Researcher: The starting design is a 78-residue minibinder with this sequence: QALISLTPEQERLARKFKRYLKEGGDARAFLRKYGKESDVSDAISFLVDFNIVFFEKYADLSREEKIDKFFSLFGVDA

Its target is a DUF3892 domain-containing protein from Henriciella: MMKARQVKWVERNETDPHRRISRLGGDDFTHTVLEAIMNVHHGECRYWMIYQGAPVWIVLDTRPGAAYLRTEFDAGEPDMLLSLPGETKAR

Backbone model:
């Protein structure tokens, strides 16, 4: 059974406008976005998030020479993923 | 199955990168040498970064197997 993981935070890449997310994570995991792309592509797990109270799937998208993650409802930029908070440092 | 398509210019650079790696080259060194070309700089950076993560994930494969498996994601033949 493929594991579904809730993404609760993203780490933004402030210096790369073409790859704006570097890592993502939830309660019990942290993955680089490139690792997450491989996990989705190879069917090793699926990712989802809550957007405005509703669950949405995170899907793989590509263009020539690039791959990235977005939600199933994003059109071009991963706006819903970018709405997530950064990784909390509170203990 | 190919994950990511490449333009003809991107494919030429990907094949150069594959040859560089088969000769024992370092992925970040390739980026420093070829990453200044503005028309392909984002694709080279992606290829190199993805290669590094990929090789870590498949560390139990031989170098030749990792190279072949990695470039199959882009449709670059052996």
């Amino acid at each position: 059974m493929m594991k579904a993981r809730q993404v609760k935070w993203v780490e933004r890449n402030e210096t790369d406008p073409h790859r704006r997310i570097s890592r993502l994570g939830g309660d019990d995991f942290t993955h680089t976005v490139l690792e997450a792309i491989m996990n989705v592509h190879h069917g090793e797990c699926r990712y989802w998030m809550i957007y405005q109270g509703a669950p949405v799937w995170i899907v793989l998208d590509t263009r020539p020479g690039a791959a990235y993650l977005r939600t199933e409802f994003d059109a071009g930029e991963p706006d819903m993923l970018l709405s997530l908070p950064g990784e909390t440092k509170a203990r | 199955q190919a994950l990511i398509s490449l333009t003809p210019e991107q494919e030429r650079l990907a094949r150069k990168f594959k040859r560089y790696l088969k000769e024992g080259g370092d992925a970040r060194a390739f980026l420093r040498k070829y990453g200044k070309e503005s028309d392909v700089s984002d694709a080279i950076s992606f290829l190199v970064d993805f290669n590094i993560v990929f090789f870590e994930k498949y560390a139990d494969l031989s170098r030749e197997e990792k190279i072949d498996k990695f470039f199959s994601l882009f449709g670059v033949d052996a």

How does the binder sit?

Modeller: Every structure here, and every gain, loss or tie, is a computational estimate rather than a measurement. The binder's helix 3 lays F46, F50, V53 and F54 across the target helix bearing L34 and M38. Around them, binder D42 meets target H18, binder S45 and D49 engage target R19, and binder K57 and Y58 reach target N39, H42 and E44. Near the binder's N-terminus, L3 rests on target H41 and L60, while I4, S5 and Q10 hold the target's P64 to A67 stretch.

Researcher: What does the replacement A43T do in the binder's helix 3?

Modeller: The variant is predicted to bind more weakly than the start. Alanine just grazes target G65, and with threonine no reliable pose emerges. There may be too little room for a branched side chain.

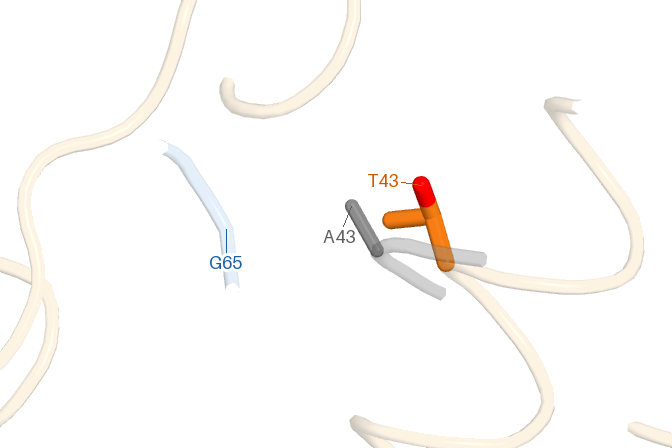
A43T beside target G65, with the old side chain gray, the new one orange and the target's residues blue. Only one of the repeated predictions is pictured each time, with dashes for its possible hydrogen bonds; the text goes by what most predictions agree on, which may be fewer bonds.

Researcher: And V53D, farther along that helix?

Modeller: It is inferior by the score. Valine lies against target L34, E35 and M38, whereas the aspartate variant cannot be placed with confidence. A negative charge probably suits neither the nonpolar side chains nor the nearby glutamate.

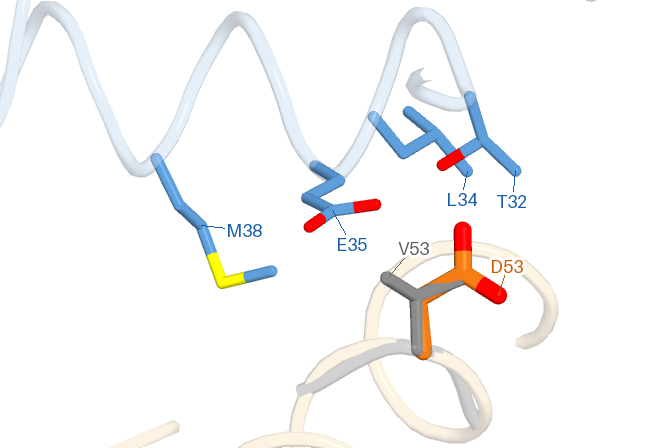
V53D laid onto the earlier design's pose, with target T32, L34, E35 and M38.

Researcher: What about A43Y?

Modeller: Predicted binding is far weaker, so the start remains the running best. Alanine's light touch on target G65 gives way to an uncertain pose. As with threonine, crowding against the target loop is a plausible cause.

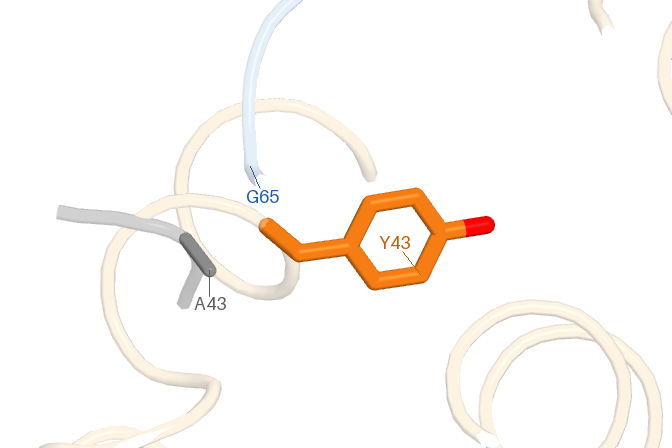
A43Y with target G65.

Researcher: How do S5R, in the N-terminal loop, and L73F, in helix 4, fare together?

Modeller: This variant is predicted to bind more tightly and becomes the running best. Arginine keeps serine's backbone hydrogen bond to target G65. Phenylalanine settles against target H41 and H42, which leucine hardly reaches. Binder F50 also gains contact with target I37, and binder Y58 a hydrogen bond to target E44. Aromatic packing on the histidines may help, but neither replacement is tested alone.

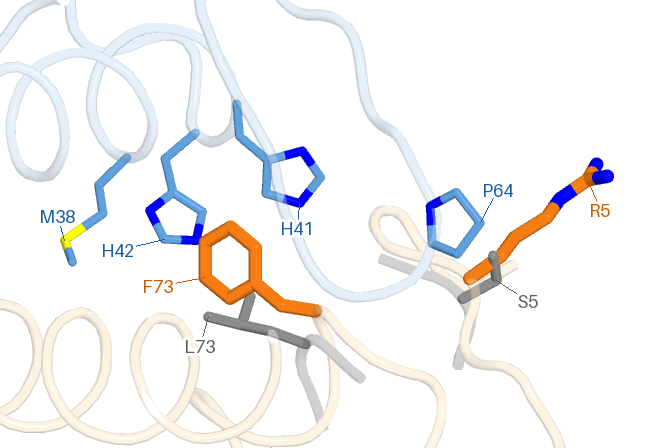
S5R and L73F with target M38, H41, H42 and P64.

Researcher: On that background, what comes of D42Y in helix 3?

Modeller: It is superior by the score and is carried forward. Aspartate touches target H18 and hydrogen-bonds to it. Tyrosine gives up that bond, keeps the packing and hydrogen-bonds to the backbone of target P64. Its longer side chain seems to bridge two target loops.

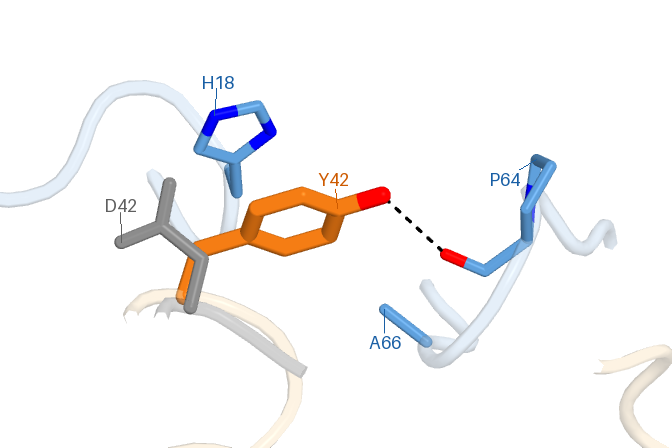
D42Y with target H18, P64 and A66.

Researcher: What happens with L3N in the N-terminal loop?

Modeller: The variant is expected to bind more weakly. In the running best, leucine nestles against target H41, L60 and T62, while asparagine only brushes H41 and T62. A polar amide is probably a poor substitute for that hydrophobic packing.

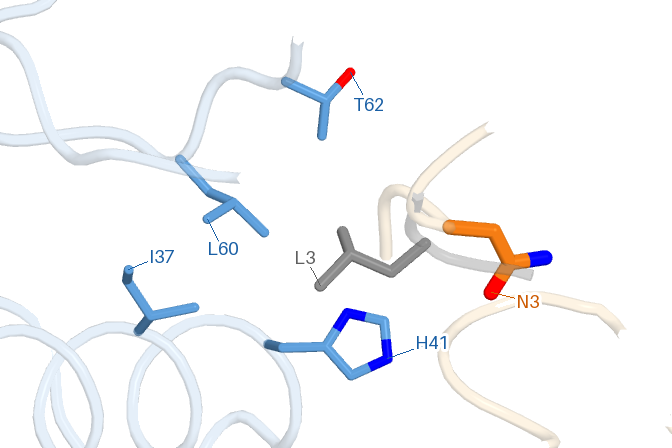
L3N with target I37, H41, L60 and T62.

Researcher: And Y42V?

Modeller: That is far inferior by the score. Tyrosine links target H18 to the P64 backbone, and the valine variant has no dependable pose. Valine is short and cannot make the side-chain hydrogen bond of either tyrosine or aspartate, which may explain the drop.

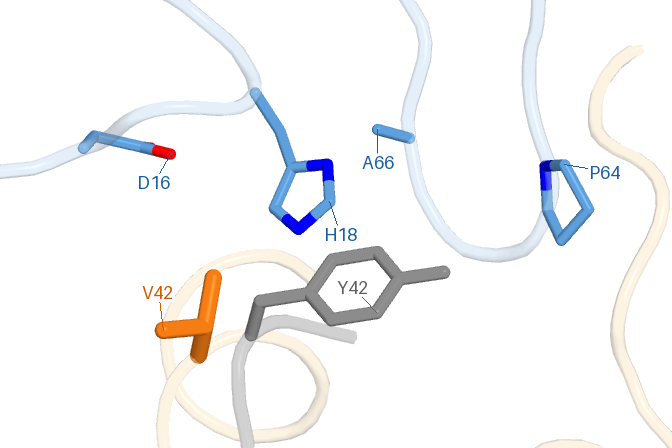
Y42V with target D16, H18, P64 and A66.

Researcher: Suppose helix 3 takes both A43S and F46M?

Modeller: The pair is predicted to bind far more weakly. In the running best, A43 sits against target G65, and F46 against target R19, L34, A66 and A67. The variant's placement is uncertain. Either an added hydroxyl in a tight spot or a flexible chain in place of a broad ring could be responsible.

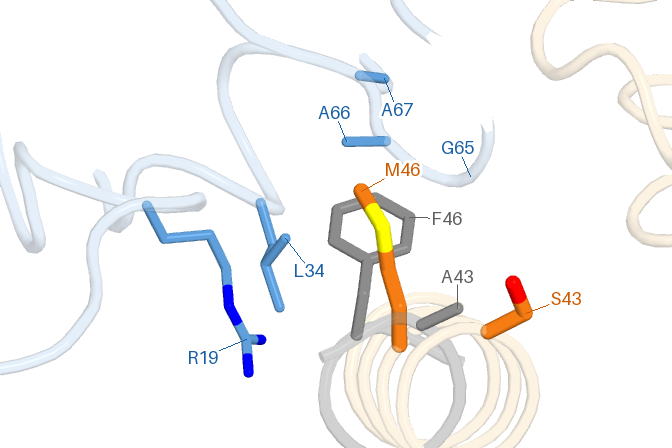
A43S and F46M with target R19, L34, G65, A66 and A67.

Researcher: What of Q10E, in helix 1, combined with F46Q?

Modeller: By the score it is far inferior, and no trustworthy pose results. Binder Q10 hydrogen-bonds to the backbone of target P64 and G65, and glutamate lacks its amide donor. At binder position 46, glutamine puts a polar group where the ring covers largely nonpolar surface. Both could hurt, and their effects cannot be separated.

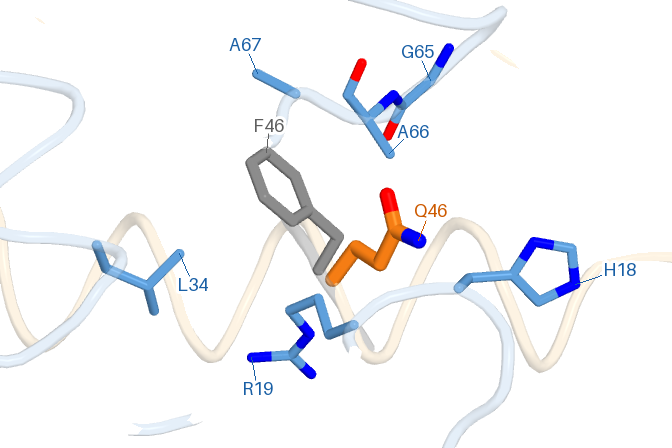
F46Q laid onto the earlier design's pose, with target H18, R19, L34 and G65 to A67.

Researcher: How does Q10D do by itself?

Modeller: It is predicted to bind far more weakly. Glutamine's hydrogen bonds to target P64 and G65 vanish, and aspartate finds no lasting contact. Binder L3 also loses target T62, and binder D49 its packing on target R19, although binder Y42 gains a hydrogen bond to target D16. The target loop appears to need glutamine's reach and its ability to donate hydrogen bonds.

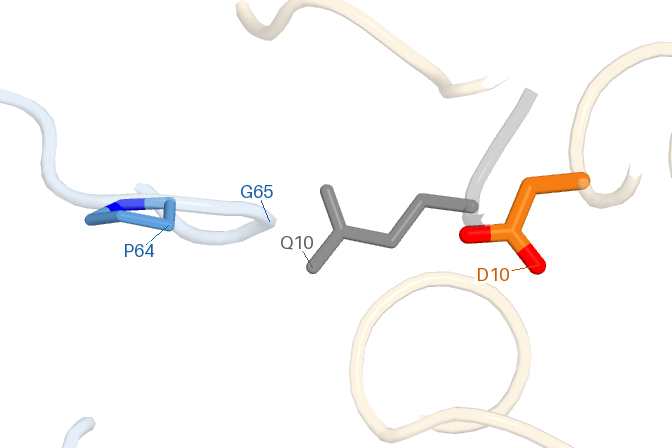
Q10D with target P64 and G65.

Researcher: And F46Y, which adds a hydroxyl to the ring?

Modeller: The variant is far inferior by the score. The ring still meets target R19, L34 and A66 but loses A67. Binder Q10 also lets go of target P64, and binder L3 of target T62. The hydroxyl may fit poorly here and shift the neighbouring contacts.

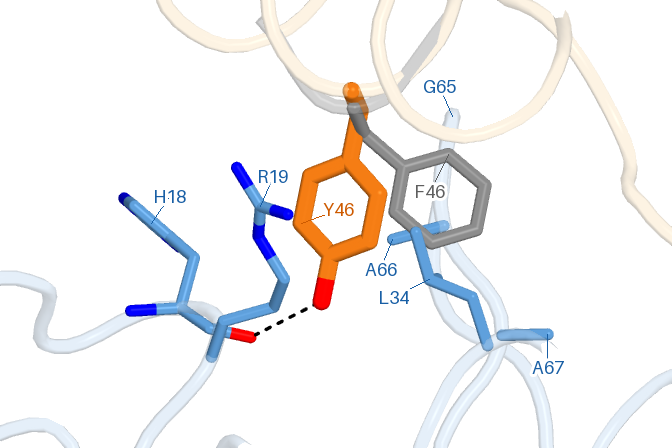
F46Y with target H18, R19, L34 and G65 to A67.

Researcher: What does L47M do in helix 3?

Modeller: It is predicted to bind more tightly and joins the running best. Neither leucine nor methionine touches the target consistently, so the contacts do not explain the gain.

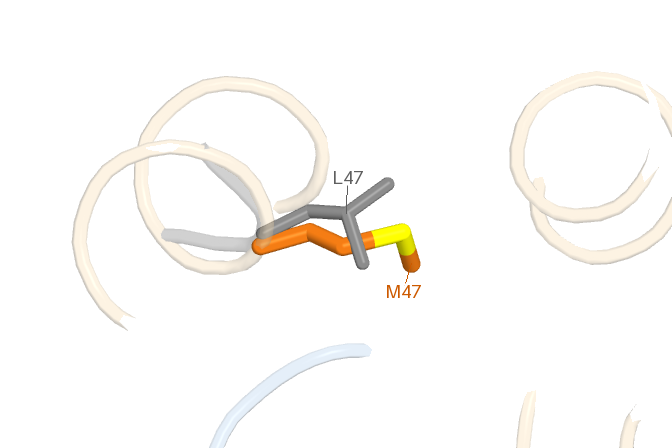
L47M, with no target residue near enough to draw.

Researcher: What about L3T?

Modeller: Modelled binding is weaker. Leucine's contacts with target H41, L60 and T62 disappear, and threonine holds none steadily. The backbone of binder A2 picks up a hydrogen bond to target H41, and binder Y42 reaches target A66, apparently without making up the loss. Together with L3N, this suggests a need for a sizeable nonpolar side chain.

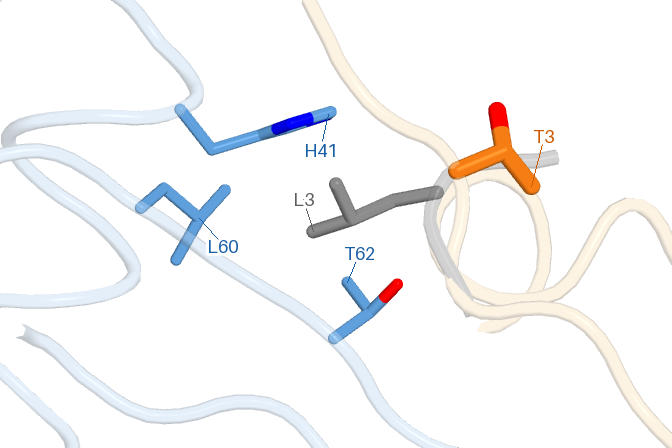
L3T with target H41, L60 and T62.

Researcher: How does the charge reversal K69E fare in helix 4?

Modeller: It is superior by the score, and the running best now includes it. Lysine only skims target H42, and glutamate has no persistent target contact. A longer-range electrostatic effect is possible, but the contacts offer no explanation.

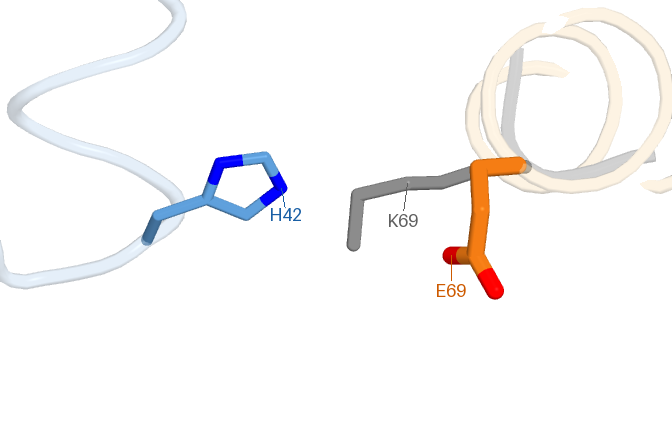
K69E with target H42.

Researcher: And E11R in helix 1, together with K66R in helix 4?

Modeller: Predicted binding is essentially unchanged, so neither is kept. Both positions lack stable contact with the target before and after.

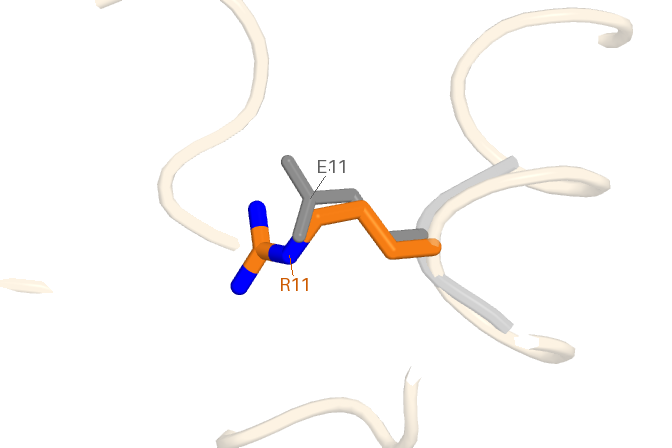
E11R, with no target residue near enough to draw.

Researcher: What is the effect of Q10Y?

Modeller: The variant is predicted to bind more weakly. Tyrosine lies against target P64 and G65 but lacks glutamine's hydrogen bonds to their backbone. Binder L3 trades target T62 for A67, binder F73 gains target M38, and the backbone of binder Q1 bonds to target H41. These additions seem not to replace what the amide provides.

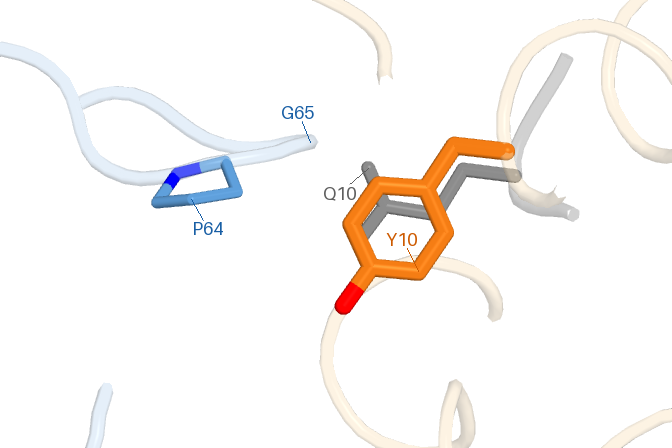
Q10Y with target P64 and G65.

Researcher: How about I4T, in the N-terminal loop, with A43V?

Modeller: That pair is far inferior by the score. Isoleucine covers target G65, A66 and A67, while threonine touches target T62 and G65 and hydrogen-bonds to the backbone of R63, G65 and A66. Valine, like alanine, meets target G65. Binder L3 exchanges target T62 for I37 and A67, and binder Q1 gains a backbone bond to target H41, but binder Q10 loses its bond to target G65. Lost hydrophobic cover or crowding by valine might outweigh the new hydrogen bonds, though neither replacement can be singled out.

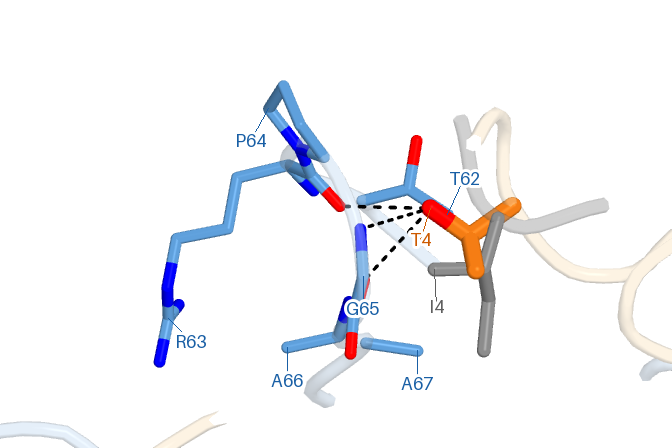
I4T with target T62 to A67.

Researcher: What does F50V do in helix 3?

Modeller: It is expected to bind far more weakly. Phenylalanine spans target L34, I37 and M38, and valine reaches only L34. Binder V53 also loses target E35, and binder K57 loses target M38. The large ring probably seats this whole stretch against the target helix.

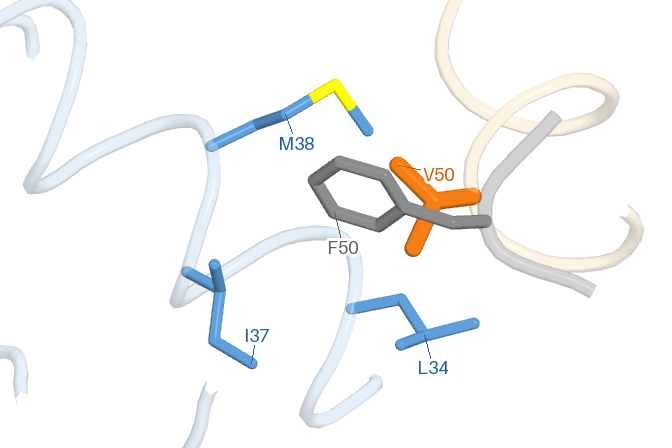
F50V with target L34, I37 and M38.

Researcher: And V53I?

Modeller: It is about level by the score, so valine stays. Both side chains rest on target L34, E35 and M38, and the extra carbon seems tolerated without adding anything.

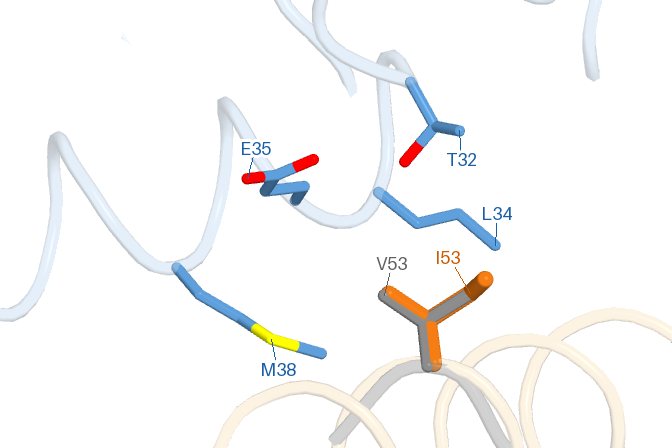
V53I with target T32, L34, E35 and M38.

Researcher: Which design is best overall?

Modeller: The one carrying S5R, D42Y, L47M, K69E and L73F. It is predicted to bind far more tightly than the start, and its interface is modelled with confidence. Its sequence is: QALIRLTPEQERLARKFKRYLKEGGDARAFLRKYGKESDVSYAISFMVDFNIVFFEKYADLSREEKIDEFFSFFGVDA

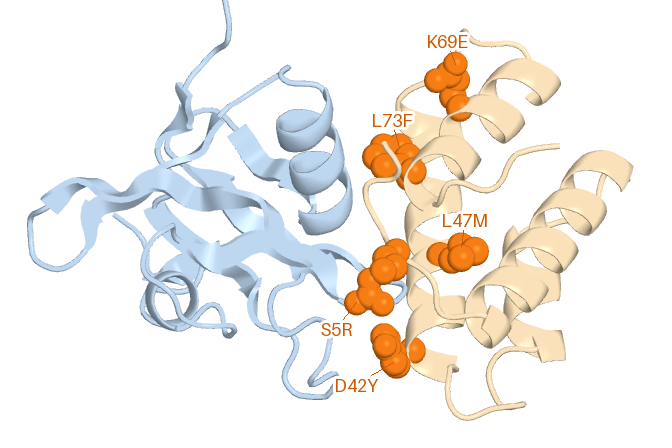
The whole final complex, with the target pale blue, the binder pale orange and the side chains that differ from the start as orange spheres.

Researcher: What does this target want from a binder?

Modeller: The predictions favor a hydrophobic face on binder helix 3, with phenylalanine at 46 against target L34, A66 and A67, phenylalanine at 50 across target L34, I37 and M38, and valine or isoleucine at 53. Around the target's P64 and G65 loop, they favor a small alanine at binder 43, a hydrogen-bonding glutamine at 10 and a tyrosine at 42 that also reaches target H18. Leucine is preferred at binder 3, against target H41, L60 and T62.

Binder F73, on target H41 and H42, is favored as a pair with R5, while M47 and E69 help for reasons the contacts leave open. The modelled interface also retains salt bridges from binder D49 to target R19 and from binder K57 to target E44, though no variant tests them.

The predictions argue against enlarging binder position 43, adding a hydroxyl at 46, shrinking 42 or 50 to valine, putting aspartate at 53, making 3 polar or giving up the amide at 10. They also suggest that new contacts are of little use when they displace well-fitting ones.